The starting design was a 66-residue minibinder with two helices lying against a cytochrome c domain-containing protein from Bacteroidota. All structures and binding outcomes described here were computed, not measured.

Target sequence: MKYLPKSKWKKAGLILLLLFGLFQFYPRPEKNISSVEAKNSIENLFPIPDSVLTILKTACYDCHSNNTRYPWYSNIQPVALFLNKHIVEGKKELNFDEFGTYTGRRQQSKLKAIASQVKDGDMPLSSYKAMHKEARLSDEERNLVTNWFRNQLNSLNR

Starting binder: SEEEIEELKFSLMILAAAIATVQLFLFYQDENGGDEEETEEAIEIMDELMERFNETAEKLDEAENQ

Predicted structure:
């Protein structure tokens, strides 16, 4: 039976703490913040009820727009790197501030995807809901958003 | 007191490391389709850590301002 000395564990823990501390000096990604008015925002394409818009801003825009709200612990490495990865990937998949630049077919695809993923609970992600309690949507809020996006999709399909 | 201030600073450092660790776990669960029960437990742990962090930060602020 292999016995590991306690001093080895203390040394390993100290090394890990030092590496974690040194990692805090690793450059943080550029913050996702824009002062430019989003002329092509989905808000400028559709009359969005205030109830739906509030949900989009509290639960979706941080990863799907050009402006993210940053909690204080988002600056802790490596959280900062992983958060940026999620924002970059989320904007690449869907950017509400650039929705008007999408082709009609892409707009239809995204409206359908939003409705499906919100309905199924796939969005918002659990890691995001941990950062933002207000993004933990009730069934009523989930249905409100889902139904609105389905109605917009049906309107486009006319 | 200086001893209280140092204890509070140490507690905040531990809580911040714990918060970051839980957040990284949640990123991992999102990336890899993690178990729903484990994910929900991690969110509950995060809520508790944030509450304790905020309470400890308030105590430190009070101790430093006399």
């Amino acid at each position: 039976m292999k016995y590991l000395p306690k001093s080895k564990w203390k040394k390993a823990g100290l090394i890990l703490l030092l590496l974690f501390g040194l990692f805090q000096f690793y450059p943080r990604p550029e913050k996702n913040i824009s002062s430019v008015e989003a002329k092509n925002s989905i808000e400028n394409l559709f009359p969005i009820p205030d109830s739906v818009l509030t949900i989009l801003k509290t639960a979706c825009y941080d990863c799907h727009s050009n402006n993210t709200r940053y909690p204080w612990y988002s600056n802790i490495q490596p959280v900062a790197l992983f958060l940026n990865k999620h924002i970059v990937e989320g904007k690449k998949e869907l950017n509400f501030d650039e929705f008007g630049t999408y082709t009609g077919r892409r707009q239809q695809s995204k409206l359908k995807a939003i409705a499906s993923q919100v309905k199924d609970g796939d969005m918002p992600l659990s890691s995001y809901k941990a950062m933002h309690k207000e993004a933990r949507l009730s069934d009523e809020e989930r249905n409100l958003v889902t139904n609105w996006f389905r109605n917009q999709l049906n309107s486009l399909n006319r | 007191s200086e001893e209280e201030i140092e204890e509070l600073k140490f507690s905040l450092m531990i809580l911040a490391a714990a918060i970051a660790t839980v957040q990284l776990f949640l990123f991992y669960q999102d990336e890899n389709g993690g178990d729903e029960e484990e994910t929900e437990e991690a969110i509950e742990i995060m809520d508790e850590l944030m509450e304790r962090f905020n309470e400890t930060a308030e105590k430190l602020d009070e101790a430093e301002n006399q």

Helix 1 supplied most of the interface, running from target Trp72 across the hydrophobic surface around Val79 and Phe82 to Ser126 and Ser127. Helix 2 also reached target Trp72 and formed a salt bridge with target Arg136. Each variant was made from, and compared with, the best design so far, termed the reference. Edits were carried forward only where stated.

## Variant 1

L26V+D30N altered helix 1, where Leu26 touched target Ser127 and Asp30 hydrogen-bonded to target Ser126 and Ser127. This binder was predicted to underperform the reference by a wide margin. It could not be placed reliably, so contacts offered no explanation.

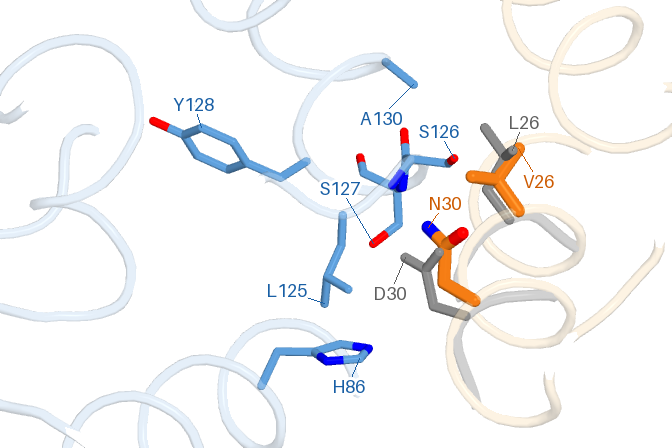
L26V+D30N overlaid on the reference pose near target Ser126 and Ser127, with old side chains gray, new ones orange and target residues blue. These views use one predicted model apiece and draw its polar contacts as dashes; the text follows the consensus of the predictions, so the two can differ.

## Variant 2

A20G+F27M changed Ala20, next to target Ile76, and Phe27, nestled among target Val79, Phe82, Leu83, His86 and Ser127. Predicted affinity fell. Met27 retained only target Phe82 and His86, and helix 1 lost contact with target Trp72 and Tyr73. Removing the ring probably cost packing, and glycine may have destabilized the helix.

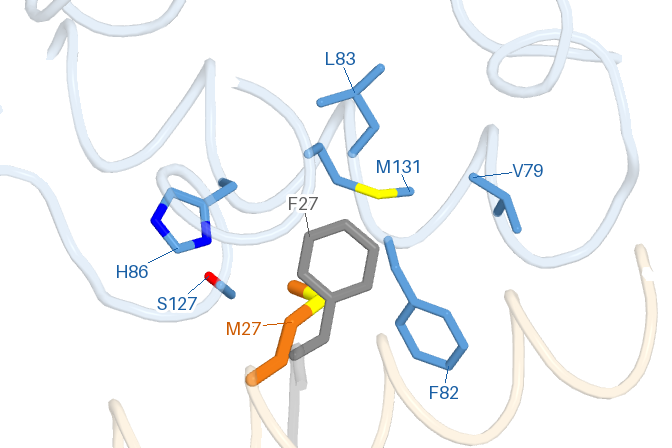
F27M beside target Phe82 and His86.

## Variant 3

Q23L+D47E replaced Gln23, hydrogen-bonded to the target Ser127 backbone, and Asp47 of helix 2, which engaged target Lys133 and Arg136. The modelled grip loosened. Leu23 added packing against target Tyr73 but could not form the hydrogen bond, while Glu47 kept the salt bridge but left Lys133. Either loss could have contributed.

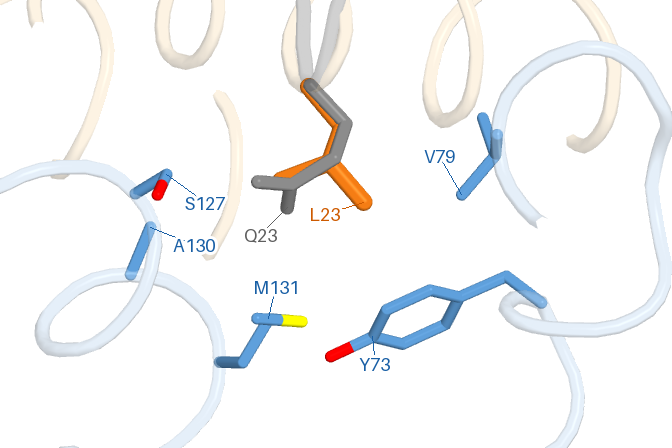
Q23L among target Tyr73, Val79, Ser127 and Met131.

## Variant 4

Q23M+F27M exchanged the amide bonded to target Ser127 and the ring beside target Phe82. Put simply, the binder was predicted to stick less tightly. Met23 touched Ser127 without a hydrogen bond, and Met27 again reached only target Phe82 and His86. Flexible hydrophobic chains apparently could not replace this pair.

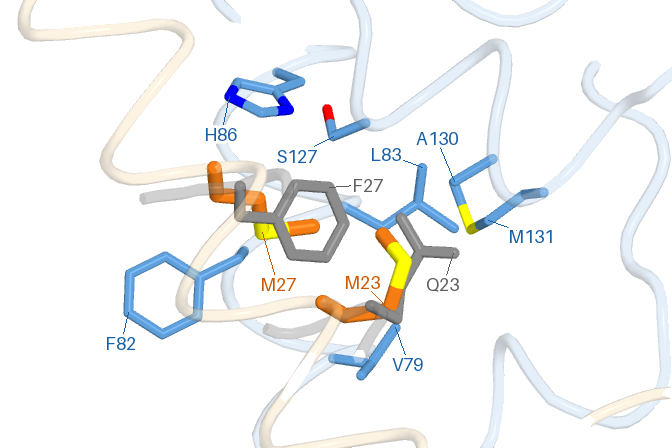
Q23M+F27M near target Val79, Phe82 and Ser127.

## Variant 5

F27Y+I43H added a hydroxyl to the ring facing target Phe82 and Leu83, and replaced Ile43, a helix 2 contact of target Ser126. In the prediction, this binder fell far short of the reference. No dependable pose emerged, leaving the cause unresolved.

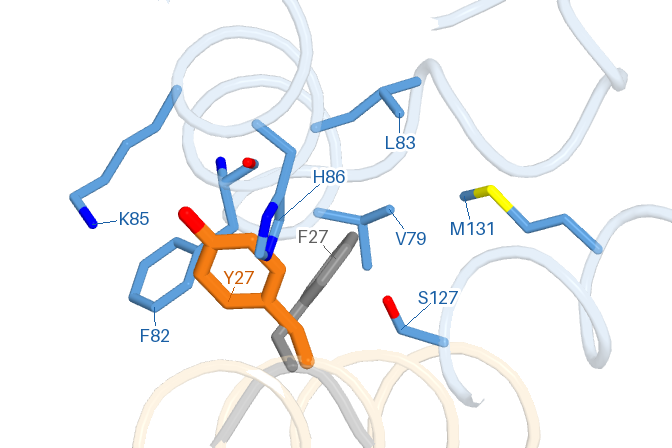
F27Y overlaid on the reference pose near target Phe82, Leu83 and His86.

## Variant 6

F27T+I43L changed the same residues, which faced target Phe82 and Ser126, respectively. Computed affinity went down. Thr27 only grazed the target, Leu43 met target Ala130 and Arg136, and helix 1 traded target Trp72 and Tyr73 for Leu17 and Phe20. Threonine was probably too short to fill the ring's place.

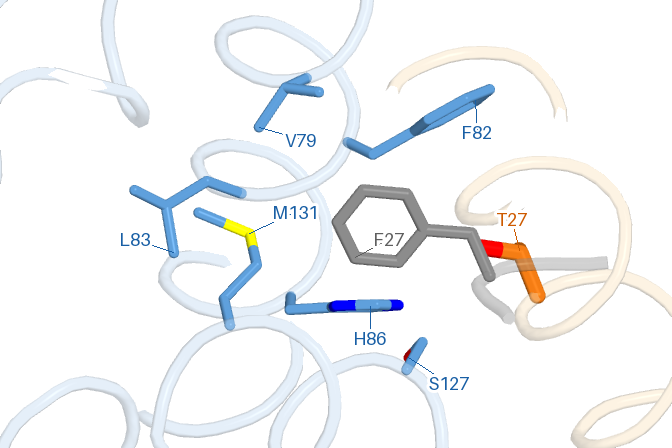
F27T facing target Phe82, His86 and Ser127.

## Variant 7

M50E+F53S made two helix 2 positions polar. Both had touched target Trp72, and Met50 also met target Tyr73. The predicted grip neither tightened nor loosened appreciably. Glu50 hydrogen-bonded to Tyr73, while Ser53 scarcely reached Trp72. Either the original packing contributed little or new contacts offset its loss.

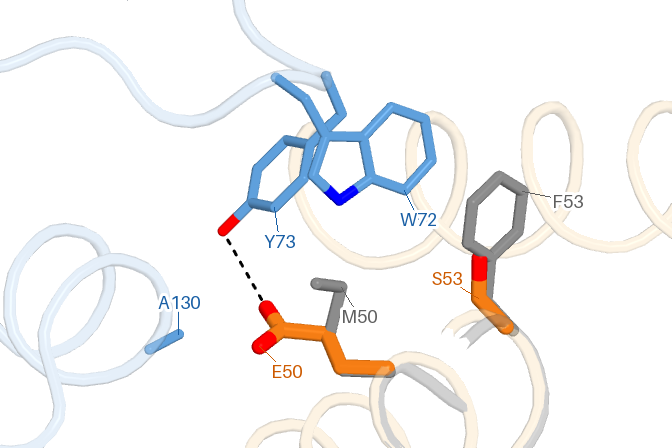
M50E+F53S beside target Trp72 and Tyr73.

## Variant 8

M13Y+F27Y placed tyrosines in helix 1 at Met13, which had no stable target contact, and Phe27, beside target Phe82. The binder was predicted to stick more tightly and became the reference. Tyr13 lay against target Leu17, Phe20 and Gly21, hydrogen-bonding to the Leu17 and Gly21 backbones, and Tyr27 bonded to the target Leu83 backbone. Extending the interface onto another target helix plausibly helped, although neither edit was isolated.

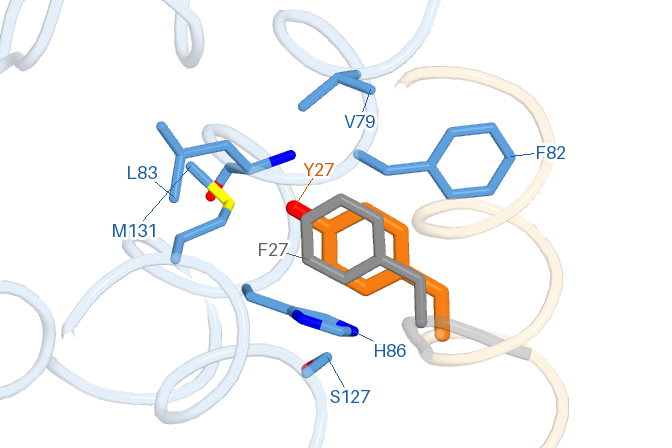
F27Y beside target Phe82, Leu83 and His86.

## Variant 9

D30N+D47E neutralized the aspartate bonded to target Ser126 and Ser127 and lengthened the one paired with target Arg136. The binder was predicted to underperform the reference severely, and its placement was uncertain. As in variant 1, which shared D30N, losing the carboxylate was a possible cause.

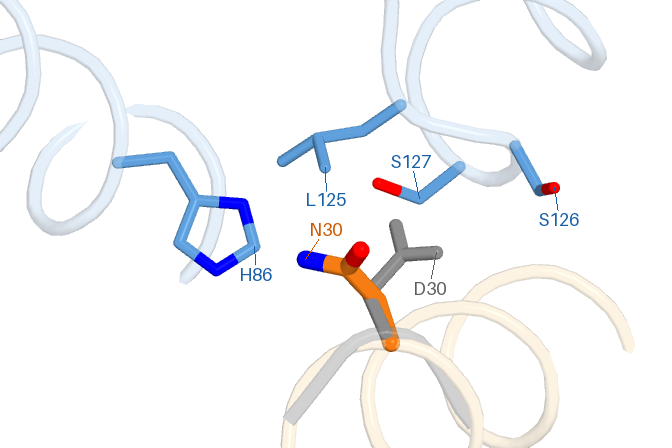
D30N overlaid on the reference pose near target Ser126 and Ser127.

## Variant 10

A16T+E31D altered helix 1 at Ala16, against target Phe20, and Glu31, which by now only brushed target His86. The modelled grip tightened, and both edits were retained. Thr16 bridged target Phe20 and Ile76, while Asp31 formed a salt bridge with target Lys85 and a hydrogen bond with His86. Added bulk at 16, a better-placed charge at 31, or both may have been responsible.

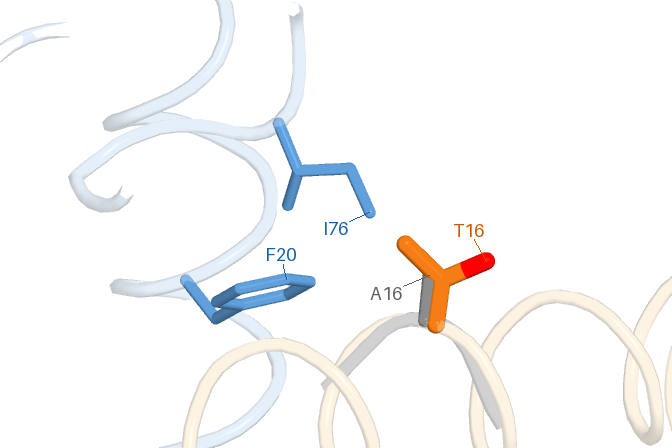
A16T with target Phe20 and Ile76.

## Variant 11

I14V+L26W shortened Ile14, which touched target Leu17, and enlarged Leu26, beside target Ser127. In short, the binder was expected to stick far less tightly. Tryptophan may have crowded the serine site, but no reliable pose was available to confirm this.

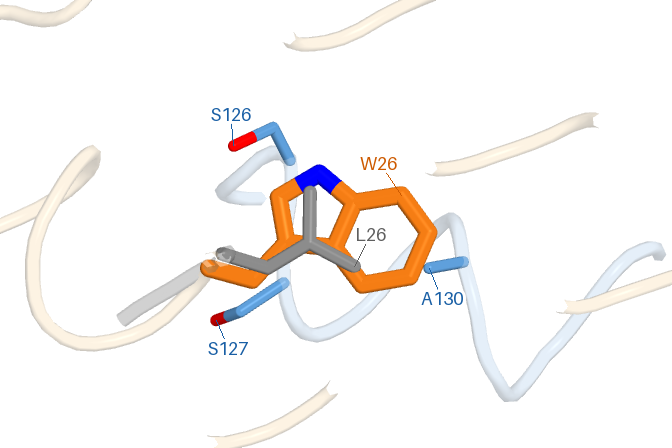
L26W near target Ser126, Ser127 and Ala130.

## Variant 12

A17R+Y27T replaced binder Ala17, against target Phe20, and Tyr27, against target Phe82, His86 and Ser127. This binder trailed the reference greatly in predicted binding and could not be positioned with confidence. A bulky charge on a hydrophobic surface and loss of the ring were both plausible causes.

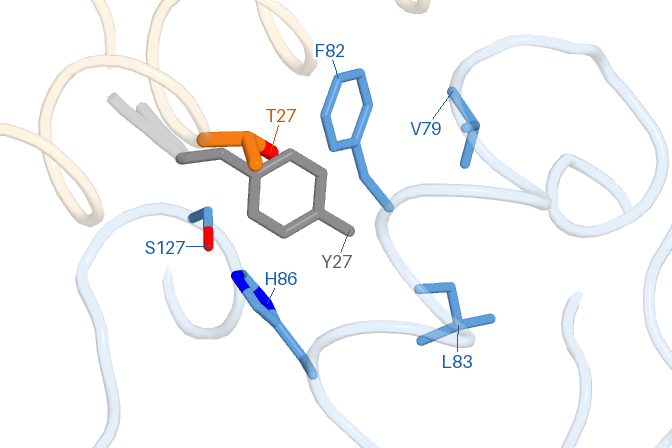
Y27T near target Phe82, His86 and Ser127.

## Variant 13

Y13M+Y27F reverted the tyrosines contacting target Leu17 and Phe82, respectively. Predicted affinity declined. Phe27 regained its broad original packing, whereas Met13 made no hydrogen bonds and only skimmed Leu17. This suggested, without proving, that Tyr13 was the more valuable tyrosine.

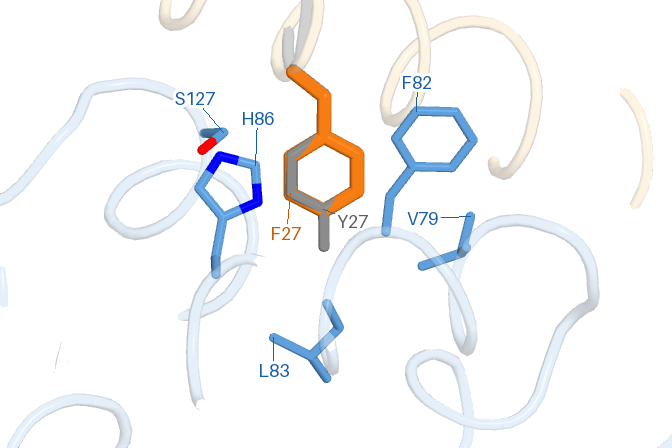
Y27F among target Val79, Phe82 and Leu83.

## Variant 14

I19Q+F53N introduced amides at Ile19, marginally in contact with target Trp72 and Ile76, and Phe53, resting on Trp72. The computed grip loosened sharply. Gln19 found no consistent partner, while Asn53 still touched Trp72. These modest contact changes did not explain so large a drop.

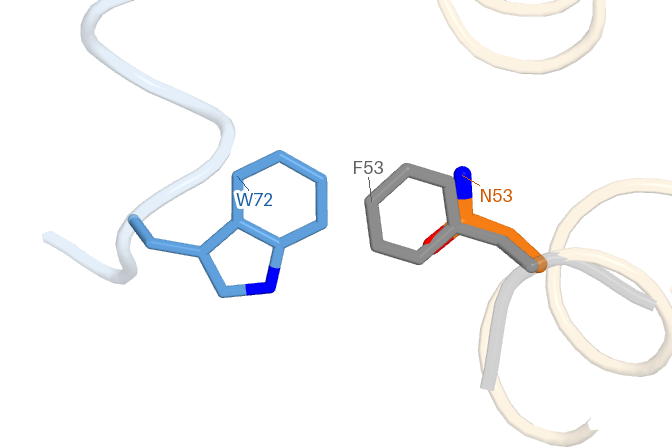
F53N beside target Trp72.

## Variant 15

L24V+D30L shortened Leu24, against target Pro78 and Phe82, and replaced the carboxylate bonded to target Ser126 and Ser127. The binder was predicted to hold on much less tightly. No trustworthy pose was obtained, but a leucine side chain cannot make the hydrogen bonds of Asp30, which probably contributed.

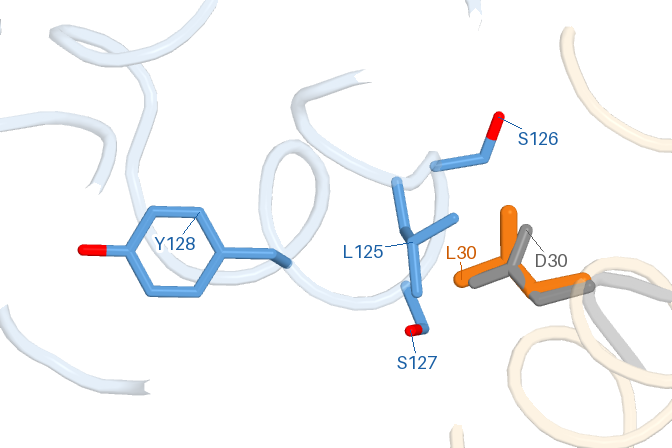
D30L overlaid on the reference pose near target Leu125, Ser126 and Ser127.

## Variant 16

I14F+F53I swapped the side chains touching target Leu17 and Trp72. This binder was predicted to roughly match the reference. Both positions kept their partners, and binder Phe10 also reached target Leu17. These sites seemed to accept different hydrophobic shapes.

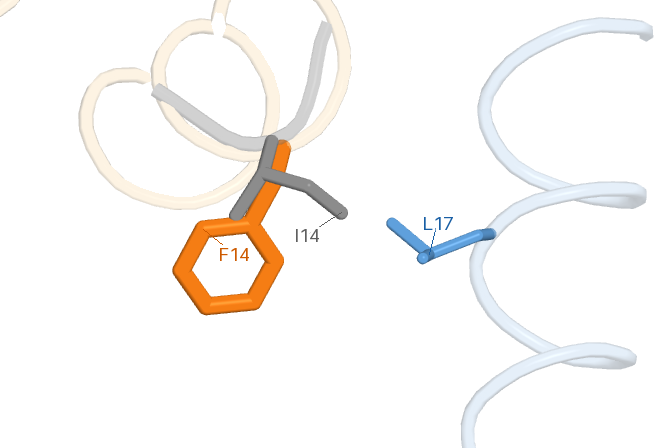
I14F beside target Leu17.

## Variant 17

Y27F+D30N removed the hydroxyl near target His86 and the charge facing target Ser126 and Ser127. Computed affinity dropped steeply. Phe27 remained well packed, and Asn30 kept its bonds to Ser127 but lost target Leu125 and the Ser126 backbone bond. Aspartate's paired acceptor oxygens probably suited this backbone better than an amide did.

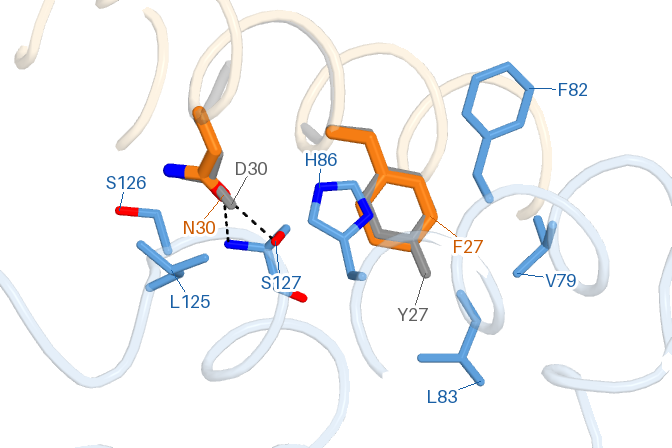
Y27F+D30N near target Phe82, His86, Ser126 and Ser127.

## Variant 18

I19Y+F53H enlarged Ile19, which hardly reached target Trp72 and Ile76, and changed the helix 2 ring lying on Trp72. The predicted grip tightened, and both edits were kept. Tyr19 packed against target Tyr73, Ile76 and Val79 and hydrogen-bonded to the Tyr73 backbone, while His53 stayed on Trp72. Filling this space was a likely benefit, although the edits were not tested separately.

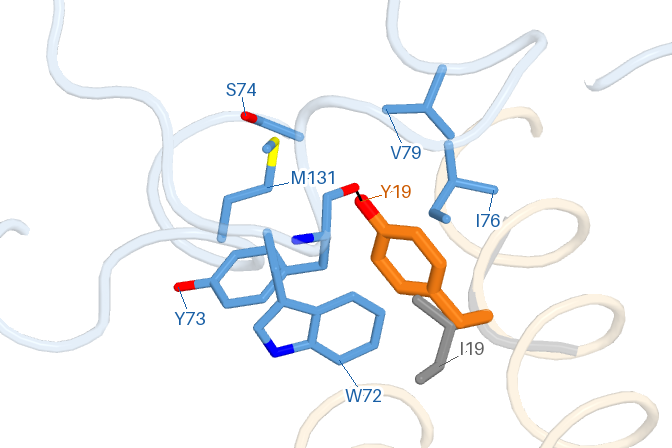
I19Y among target Tyr73, Ile76 and Val79.

## Final design and target preferences

Variant 18 was the best overall. It carried M13Y+A16T+I19Y+F27Y+E31D+F53H and was predicted to bind far better than the starting design.

Final binder: SEEEIEELKFSLYILTAAYATVQLFLYYQDDNGGDEEETEEAIEIMDELMERHNETAEKLDEAENQ

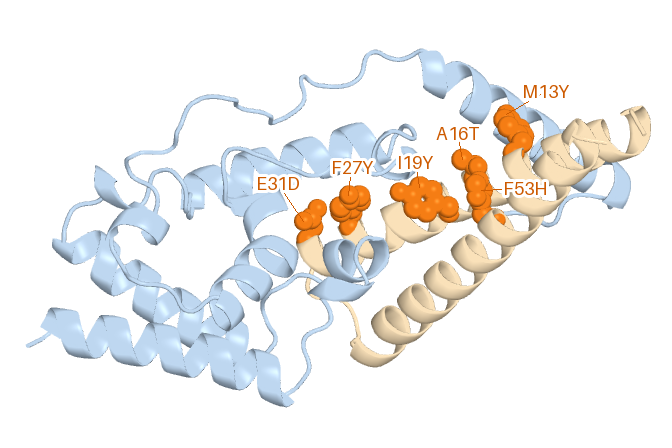
The final complex, with the target pale blue, the binder pale orange and side chains differing from the start as orange spheres.

The predictions favored a first helix combining aromatic packing with hydrogen bonds to the target backbone. Tyr13 and Tyr19 supplied both, near target Leu17 and Tyr73, although each arrived with a second edit. Position 27 favored an aromatic ring against target Phe82 and His86. Asp30 and Gln23 provided polar anchors around target Ser127, and every variant replacing Asp30 was predicted to bind far more weakly. Thr16 added compact packing, while Asp31 and Asp47 complemented target Lys85 and Arg136. Positions 14, 50 and 53 appeared more permissive.

Within the limits of paired edits, the predictions argued against removing the carboxylate at 30, placing hydrophobic residues at 23, and losing the ring at 27. More tentatively, they disfavored arginine at 17, glutamine at 19 and replacement of Leu26.